# Mutating a nanobody against a Treponema pedis DUF6973 protein

The starting design is a nanobody (VHH) that cannot be placed with confidence on its target, a DUF6973 domain-containing protein from Treponema pedis. All structures and binding outcomes here come from computation, and none has been measured.

Target: MKRDEGSERGAFRHALWQSIIASKDGFSVATDIGNGHDKDILKMNKPPYADLESADAFAEQLNNIIGRGIGLDNTNASPSELAKMVLDEFHTNGLFTVTKNEDGSYGAQYTRLSKEEYDYAIGILNKLNEKGLINK

Starting design: QVQLVESGGGLVQAGGSLRLSCAASGFTGRIPHMYWYRQAPGKEREWVAAITWFGDETEYADSVKGRFTISRDNAKNTVYLQMNSLKPEDTAVYYCYVTGYGNYWGQGTQVTVSA

Computed backbone of the complex, before any changes:
């Protein structure tokens, strides 16, 4: 498994990236950029998936959708504000990661960030804000 | 418990219409994409239609395009299939399907289209 495929870090990164684009440039722009070669996500990657790459592409698209929603609701929010909101969403409701099913197929799994992981991530975000390393 | 319950099936004459519903319960979060499949006697289960999280994208099998419409009500976690201009070839058990929390199938609802 590649380090970020289907991971929690990958999930956060995709949601945040899309939230920033949608917040700044709007839902249509974020959708076009996020879809890339996967424009017909419902056509090409019907579950269940035989390989990790297909399940990861599906999970990424789902996390992009979540991030777009956050960005749309928070027009012109700073990256720091959006990172907090994505972490809140990850902890409260979850983002999608990839797991292997009992039958050997792969699936996207709705996964919550634990309290411990959330507190750690918030701590890092606060440190970056204190040092002026994130555009407020 | 995770549960998918289909309804709205029945017997209808060719050219008629039916509206299927699938109510999803027992899920702890939102269901991002929802699907309809069908299985005719002696055939493999086949995909019919899909709808995204917000209902902003839909897709259909070629055999049903222009006749069937998928929609969803996120407040009720319910997906619908409006089936118009029904043909005998549409006779099957119709299943809703959810992914993102494992693979869950409904019990199915029978649609029978008489000539």
């Amino acid at each position: 498994m590649k380090r970020d495929e289907g991971s929690e870090r990958g999930a956060f990164r995709h949601a945040l990236w899309q939230s920033i684009i949608a917040s700044k440039d709007g839902f249509s722009v974020a959708t076009d950029i996020g879809n890339g070669h996967d424009k017909d996500i419902l056509k090409m990657n019907k579950p269940p998936y035989a390989d990790l790459e297909s399940a990861d592409a599906f999970a990424e698209q789902l996390n992009n959708i979540i991030g777009r929603g956050i960005g749309l609701d928070n027009t012109n929010a700073s990256p720091s504000e959006l990172a907090k909101m994505v972490l809140d969403e990850f902890h409260t409701n979850g983002l999608f990661t990839v797991t292997k099913n009992e039958d050997g197929s792969y699936g996207a799994q709705y996964t919550r960030l634990s309290k411990e992981e959330y507190d750690y991530a918030i701590g890092i975000l606060n440190k970056l804000n204190e040092k002026g390393l994130i555009n407020k | 418990q995770v549960q998918l319950v289909e309804s709205g099936g029945g017997l209808v004459q060719a050219g008629g219409s039916l509206r299927l519903s699938c109510a999803a319960s027992g899920f702890t979060g939102r269901i991002p994409h929802m699907y309809w499949y069908r299985q005719a006697p002696g055939k493999e289960r086949e995909w019919v239609a899909a709808i995204t999280w917000f209902g902003d994208e839909t897709e259909y099998a070629d055999s049903v395009k222009g006749r069937f419409t998928i929609s969803r009500d996120n407040a009720k976690n319910t997906v619908y299939l409006q089936m118009n201009s029904l043909k005998p070839e549409d006779t099957a058990v119709y299943y809703c399907y959810v992914t993102g929390y494992g693979n869950y199938w409904g019990q199915g609802t029978q649609v029978t289209v008489s000539a």

Residues are numbered sequentially along each chain, without an antibody numbering scheme. Every mutation is in the binder, and each mutant is made from and compared with the best design so far.

## Mutant 1

What does Y to H at position 97, in CDR3, do?

Prediction: The mutant ranks worse. Neither ring gives a reliable pose, so contacts cannot explain the drop.

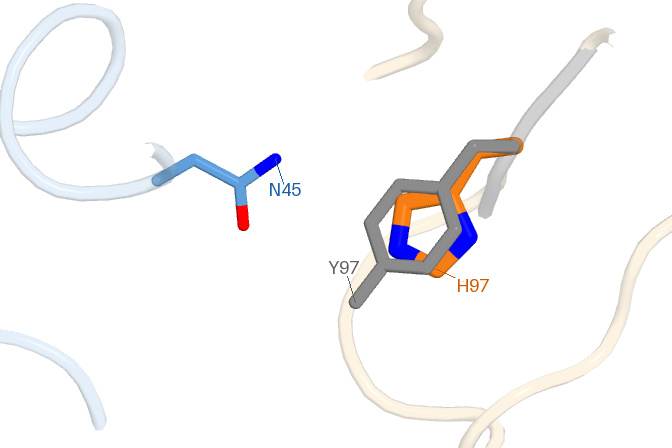
Y to H at position 97 near target N45, with the old binder laid onto the new pose, the old side chain gray, the new one orange and the target blue. These views use one predicted model apiece and draw its polar contacts as dashes; the discussion ignores those that don't recur across predictions.

## Mutant 2

How does W to V at position 53, in CDR2, fare?

Prediction: It is predicted to bind worse. Losing a broad aromatic surface may matter, but the binder's placement is uncertain before and after.

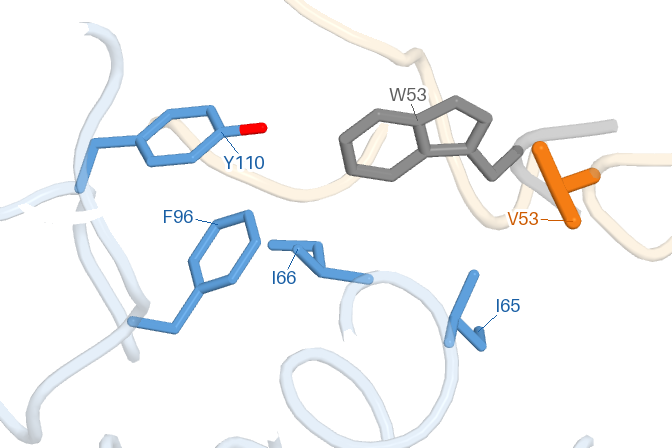
W to V at position 53, with target I65, I66, F96 and Y110.

## Mutant 3

What follows from E to I at position 59, in CDR2?

Prediction: This mutant is inferior by the score. A branched hydrocarbon replaces a negative charge, and no dependable pose emerges to show why that hurts.

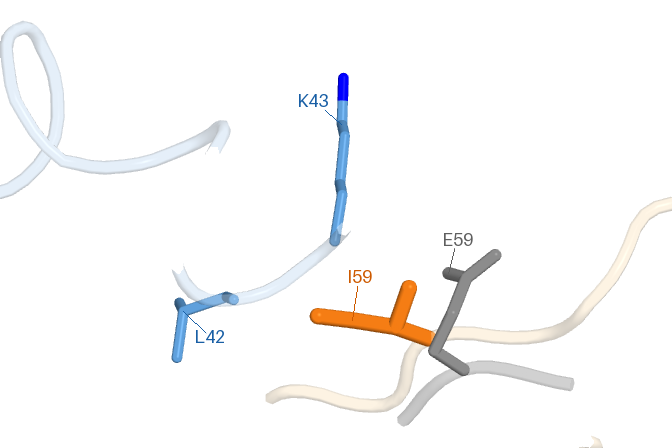
E to I at position 59, with target L42 and K43.

## Mutant 4

How does G to Q at position 102, in CDR3, compare?

Prediction: It ranks worse. Glycine allows backbone shapes that glutamine disfavors, though with the pose unsettled this explanation is a guess.

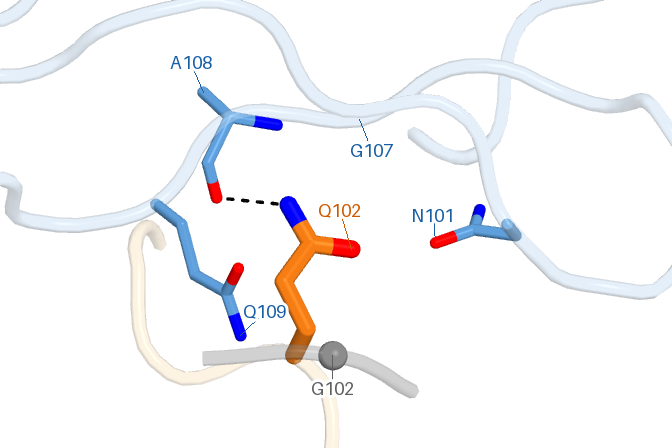
G to Q at position 102, with target N101, G107, A108 and Q109.

## Mutant 5

What is the effect of T to E at position 99, in CDR3?

Prediction: The modelled interaction gets weaker. The site may be unsuited to a charge, but there are no trustworthy contacts to check.

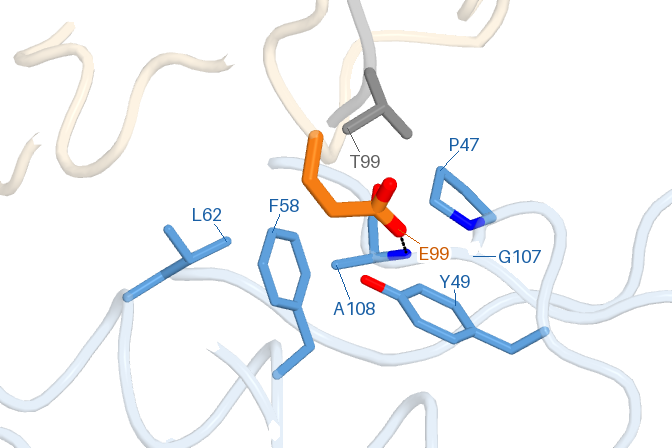
T to E at position 99, with target P47, Y49, F58 and L62.

## Mutant 6

What happens with G to R at position 100, in CDR3?

Prediction: The mutant is predicted to bind worse, and its placement stays unresolved. Arginine's length or positive charge may be hard to accommodate.

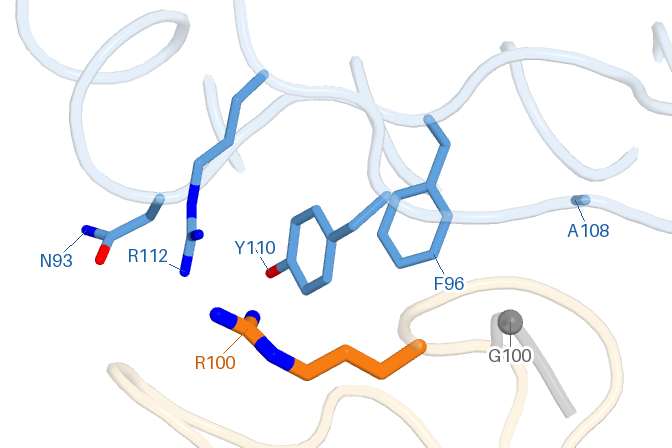
G to R at position 100, with target N93, F96, Y110 and R112.

## Mutant 7

Where does Y to T at position 97, in CDR3, rank?

Prediction: It ranks worse, again without a reliable pose. Both histidine and threonine trail tyrosine, which suggests that the larger ring is useful.

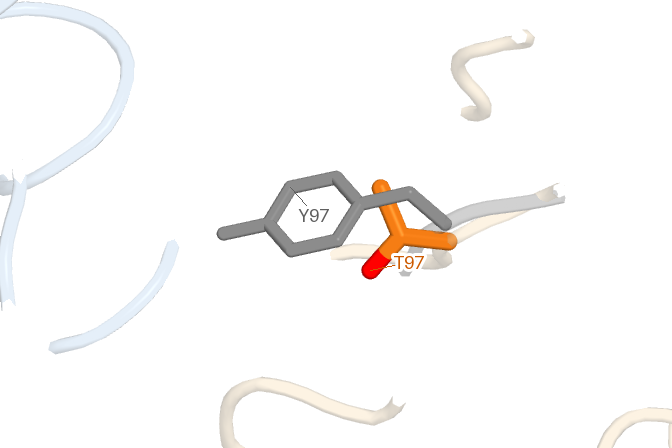
Y to T at position 97, with the old binder laid onto the new pose and no target residue near enough to draw.

## Mutant 8

What does R to H at position 30, in CDR1, bring?

Prediction: The result is inferior by the score. Histidine gives up arginine's reach and most of its charge, but the poses are too uncertain to tell whether either matters.

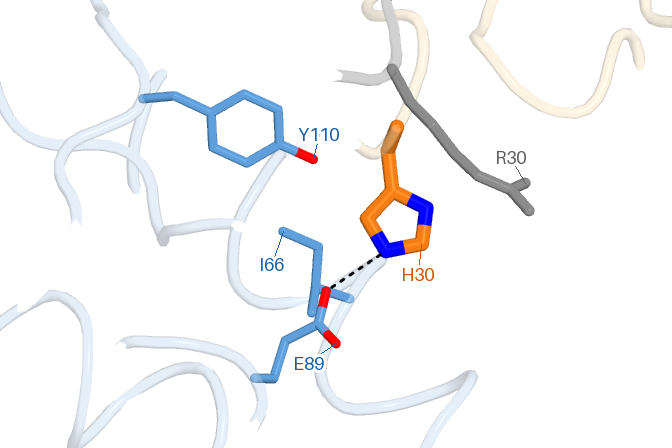
R to H at position 30, with target I66, E89 and Y110.

## Mutant 9

How does the design respond to E to L at position 59, in CDR2?

Prediction: The modelled interaction gets weaker, so the starting design remains the best design so far. No pose is dependable, but the matching result with isoleucine hints that this position prefers a polar or charged group.

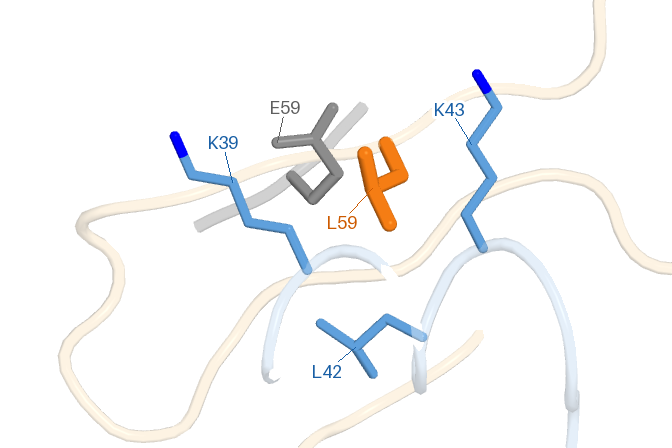
E to L at position 59, with target K39, L42 and K43.

## Mutant 10

What does T to I at position 99, in CDR3, do?

Prediction: The mutant ranks better and becomes the best design so far. The binder now has a credible pose, in which its I99 rests against target P47 and F58.

Isoleucine keeps threonine's branching but has an ethyl group in place of the hydroxyl, which suits the nonpolar rings of proline and phenylalanine. A preference for hydrophobic contact would also account for glutamate's poorer result here.

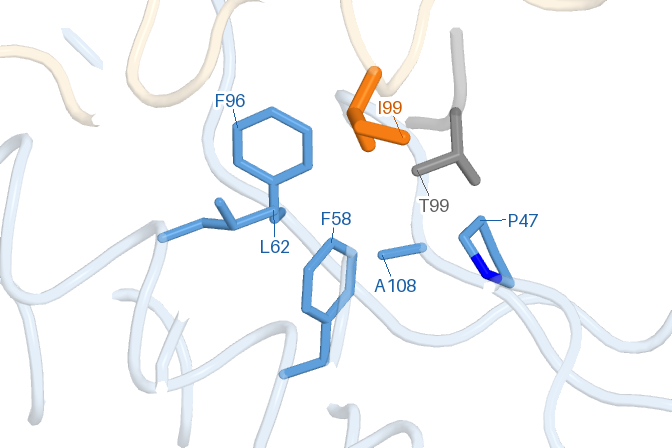
T to I at position 99, with target P47, F58, L62 and F96.

## Mutant 11

How does Y to E at position 101, in CDR3, fare?

Prediction: It is predicted to bind far worse, and tyrosine stays. Binder Y101 lies against target Y110, whereas with glutamate the binder can no longer be placed reliably. The aromatic contact probably helps anchor CDR3, and a flexible, charged side chain offers no comparable surface.

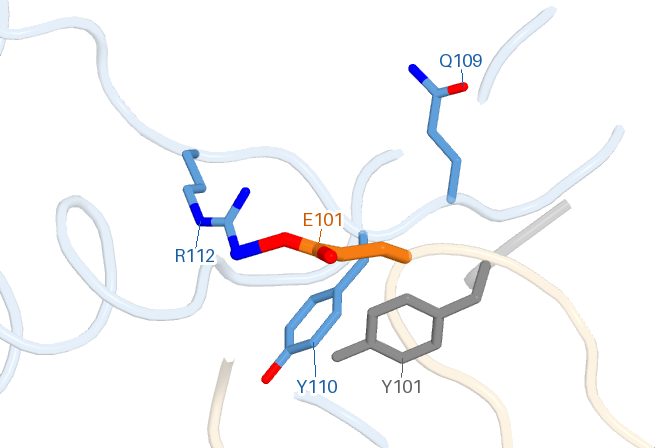
Y to E at position 101, with target Q109, Y110 and R112.

## Mutant 12

What follows from H to I at position 33, in CDR1?

Prediction: The modelled interaction gets much stronger, and the mutation is carried forward alongside I99. Histidine and isoleucine both touch target L42, F58 and L62. Elsewhere, binder I99 gains a contact with target F96.

Since position 33 keeps the same partners, the gain may lie in the quality of the match. All are hydrophobic, and isoleucine can sit among them without burying polar ring nitrogens.

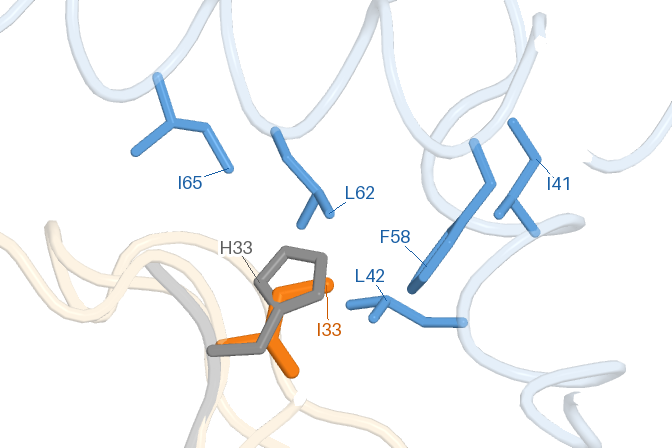
H to I at position 33, with target I41, L42, F58 and L62.

## Mutant 13

What is the effect of E to A at position 59, in CDR2?

Prediction: The mutant is inferior by the score and is set aside. Alanine touches target L42, as glutamate does, but binder R30 loses its contact with target I70, and binder I99 parts from target F96.

These distant losses suggest a small shift in how the binder sits. Reduced size alone cannot explain this position, because isoleucine and leucine also rank worse in the starting design. The shared cause may be removal of the carboxylate.

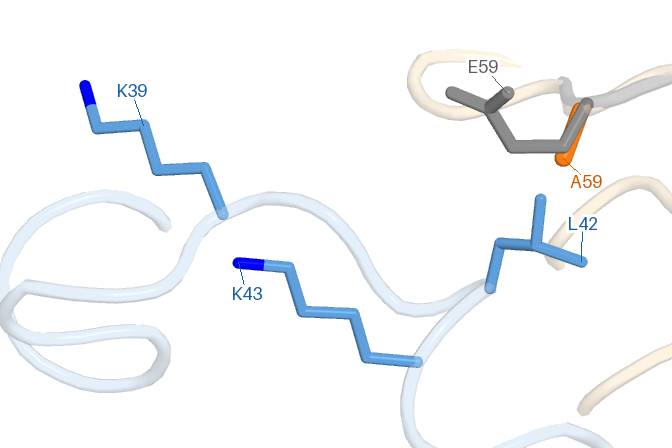
E to A at position 59, with target K39, L42 and K43.

## Mutant 14

How does I to V at position 33, in CDR1, compare?

Prediction: It ranks about the same, so the best design so far keeps isoleucine. Valine retains target L42 and picks up I41, but lacks the contacts with F58 and L62. Meanwhile binder F27 meets target Y110, and binder I99 loses target F96. The gains and losses may balance, leaving either branched hydrophobic residue acceptable.

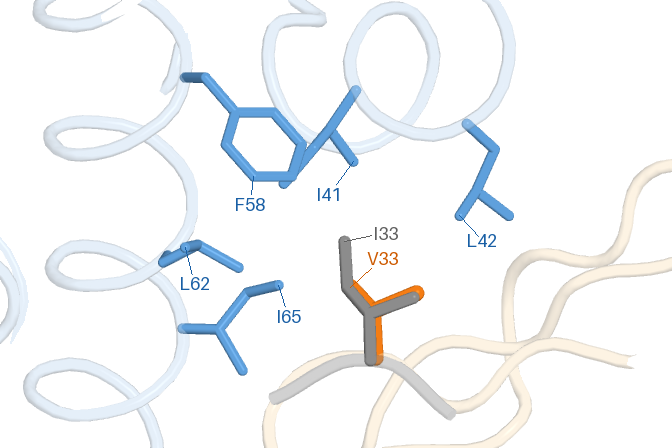
I to V at position 33, with target I41, L42, F58 and L62.

## Mutant 15

What happens with G to T at position 100, in CDR3?

Prediction: The mutant is predicted to bind better, and the mutation is kept. Threonine preserves glycine's backbone-to-backbone hydrogen bond with target Y110 and adds packing against that residue. Binder F27 also reaches target Y110, while binder Y101 settles against target N93 and hydrogen-bonds to its backbone. Binder R30 loses target I70, and binder I99 loses target F96.

The added contacts appear to outweigh the losses. A compact, uncharged side chain may fit where arginine does not, although arginine is tested only in the starting design.

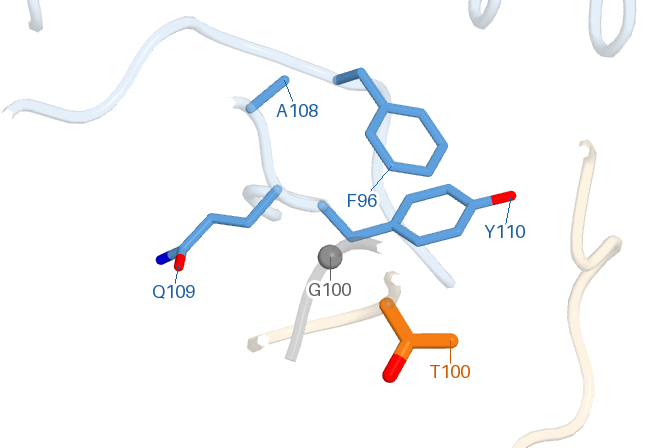
G to T at position 100, with target F96, A108, Q109 and Y110.

## The resulting design

The best design overall combines H to I at position 33, T to I at position 99 and G to T at position 100. It ranks far better than the start, and its interface is predicted with confidence.

Final design: QVQLVESGGGLVQAGGSLRLSCAASGFTGRIPIMYWYRQAPGKEREWVAAITWFGDETEYADSVKGRFTISRDNAKNTVYLQMNSLKPEDTAVYYCYVITYGNYWGQGTQVTVSA

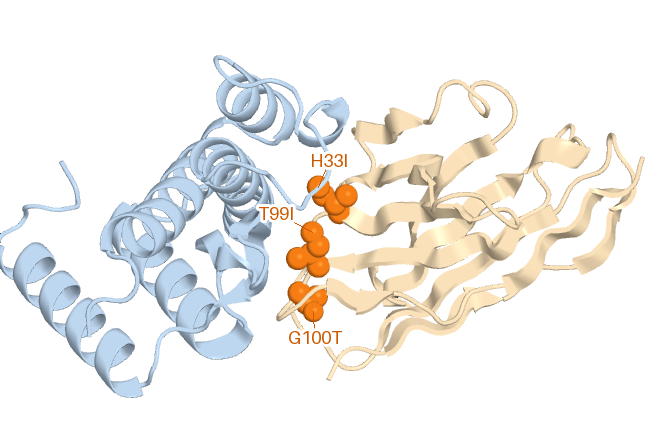
The whole final complex, with the target pale blue, the binder pale orange and the side chains that differ from the start as orange spheres.

## What this target wants from a binder

The predictions favor branched hydrophobic side chains against the target's nonpolar helical surface. In the final design, binder I33 covers target I41, L42, F58 and L62, and binder I99 joins it on F58. Valine serves about as well at position 33.

Around Y110, on a target strand, they favor a small, uncharged threonine at binder position 100 and an aromatic tyrosine at 101. That tyrosine contacts target N93, Y110 and R112, with hydrogen bonds to R112 and the backbone of N93.

They also favor keeping binder R30, which forms a salt bridge with target D73, binder W53, which leans on target I65, and binder E59, which lies against target L42 and K43. Binder P32 and F54 add broad packing around target I65, but no mutant tests them.

The changes to avoid, by these predictions, are polar residues like histidine at binder position 33, glutamate at 99 or 101, arginine at 100 and aliphatic replacements at 59. Binder Y97 and G102 also rank better than the substitutes tried, for reasons the contacts do not reveal.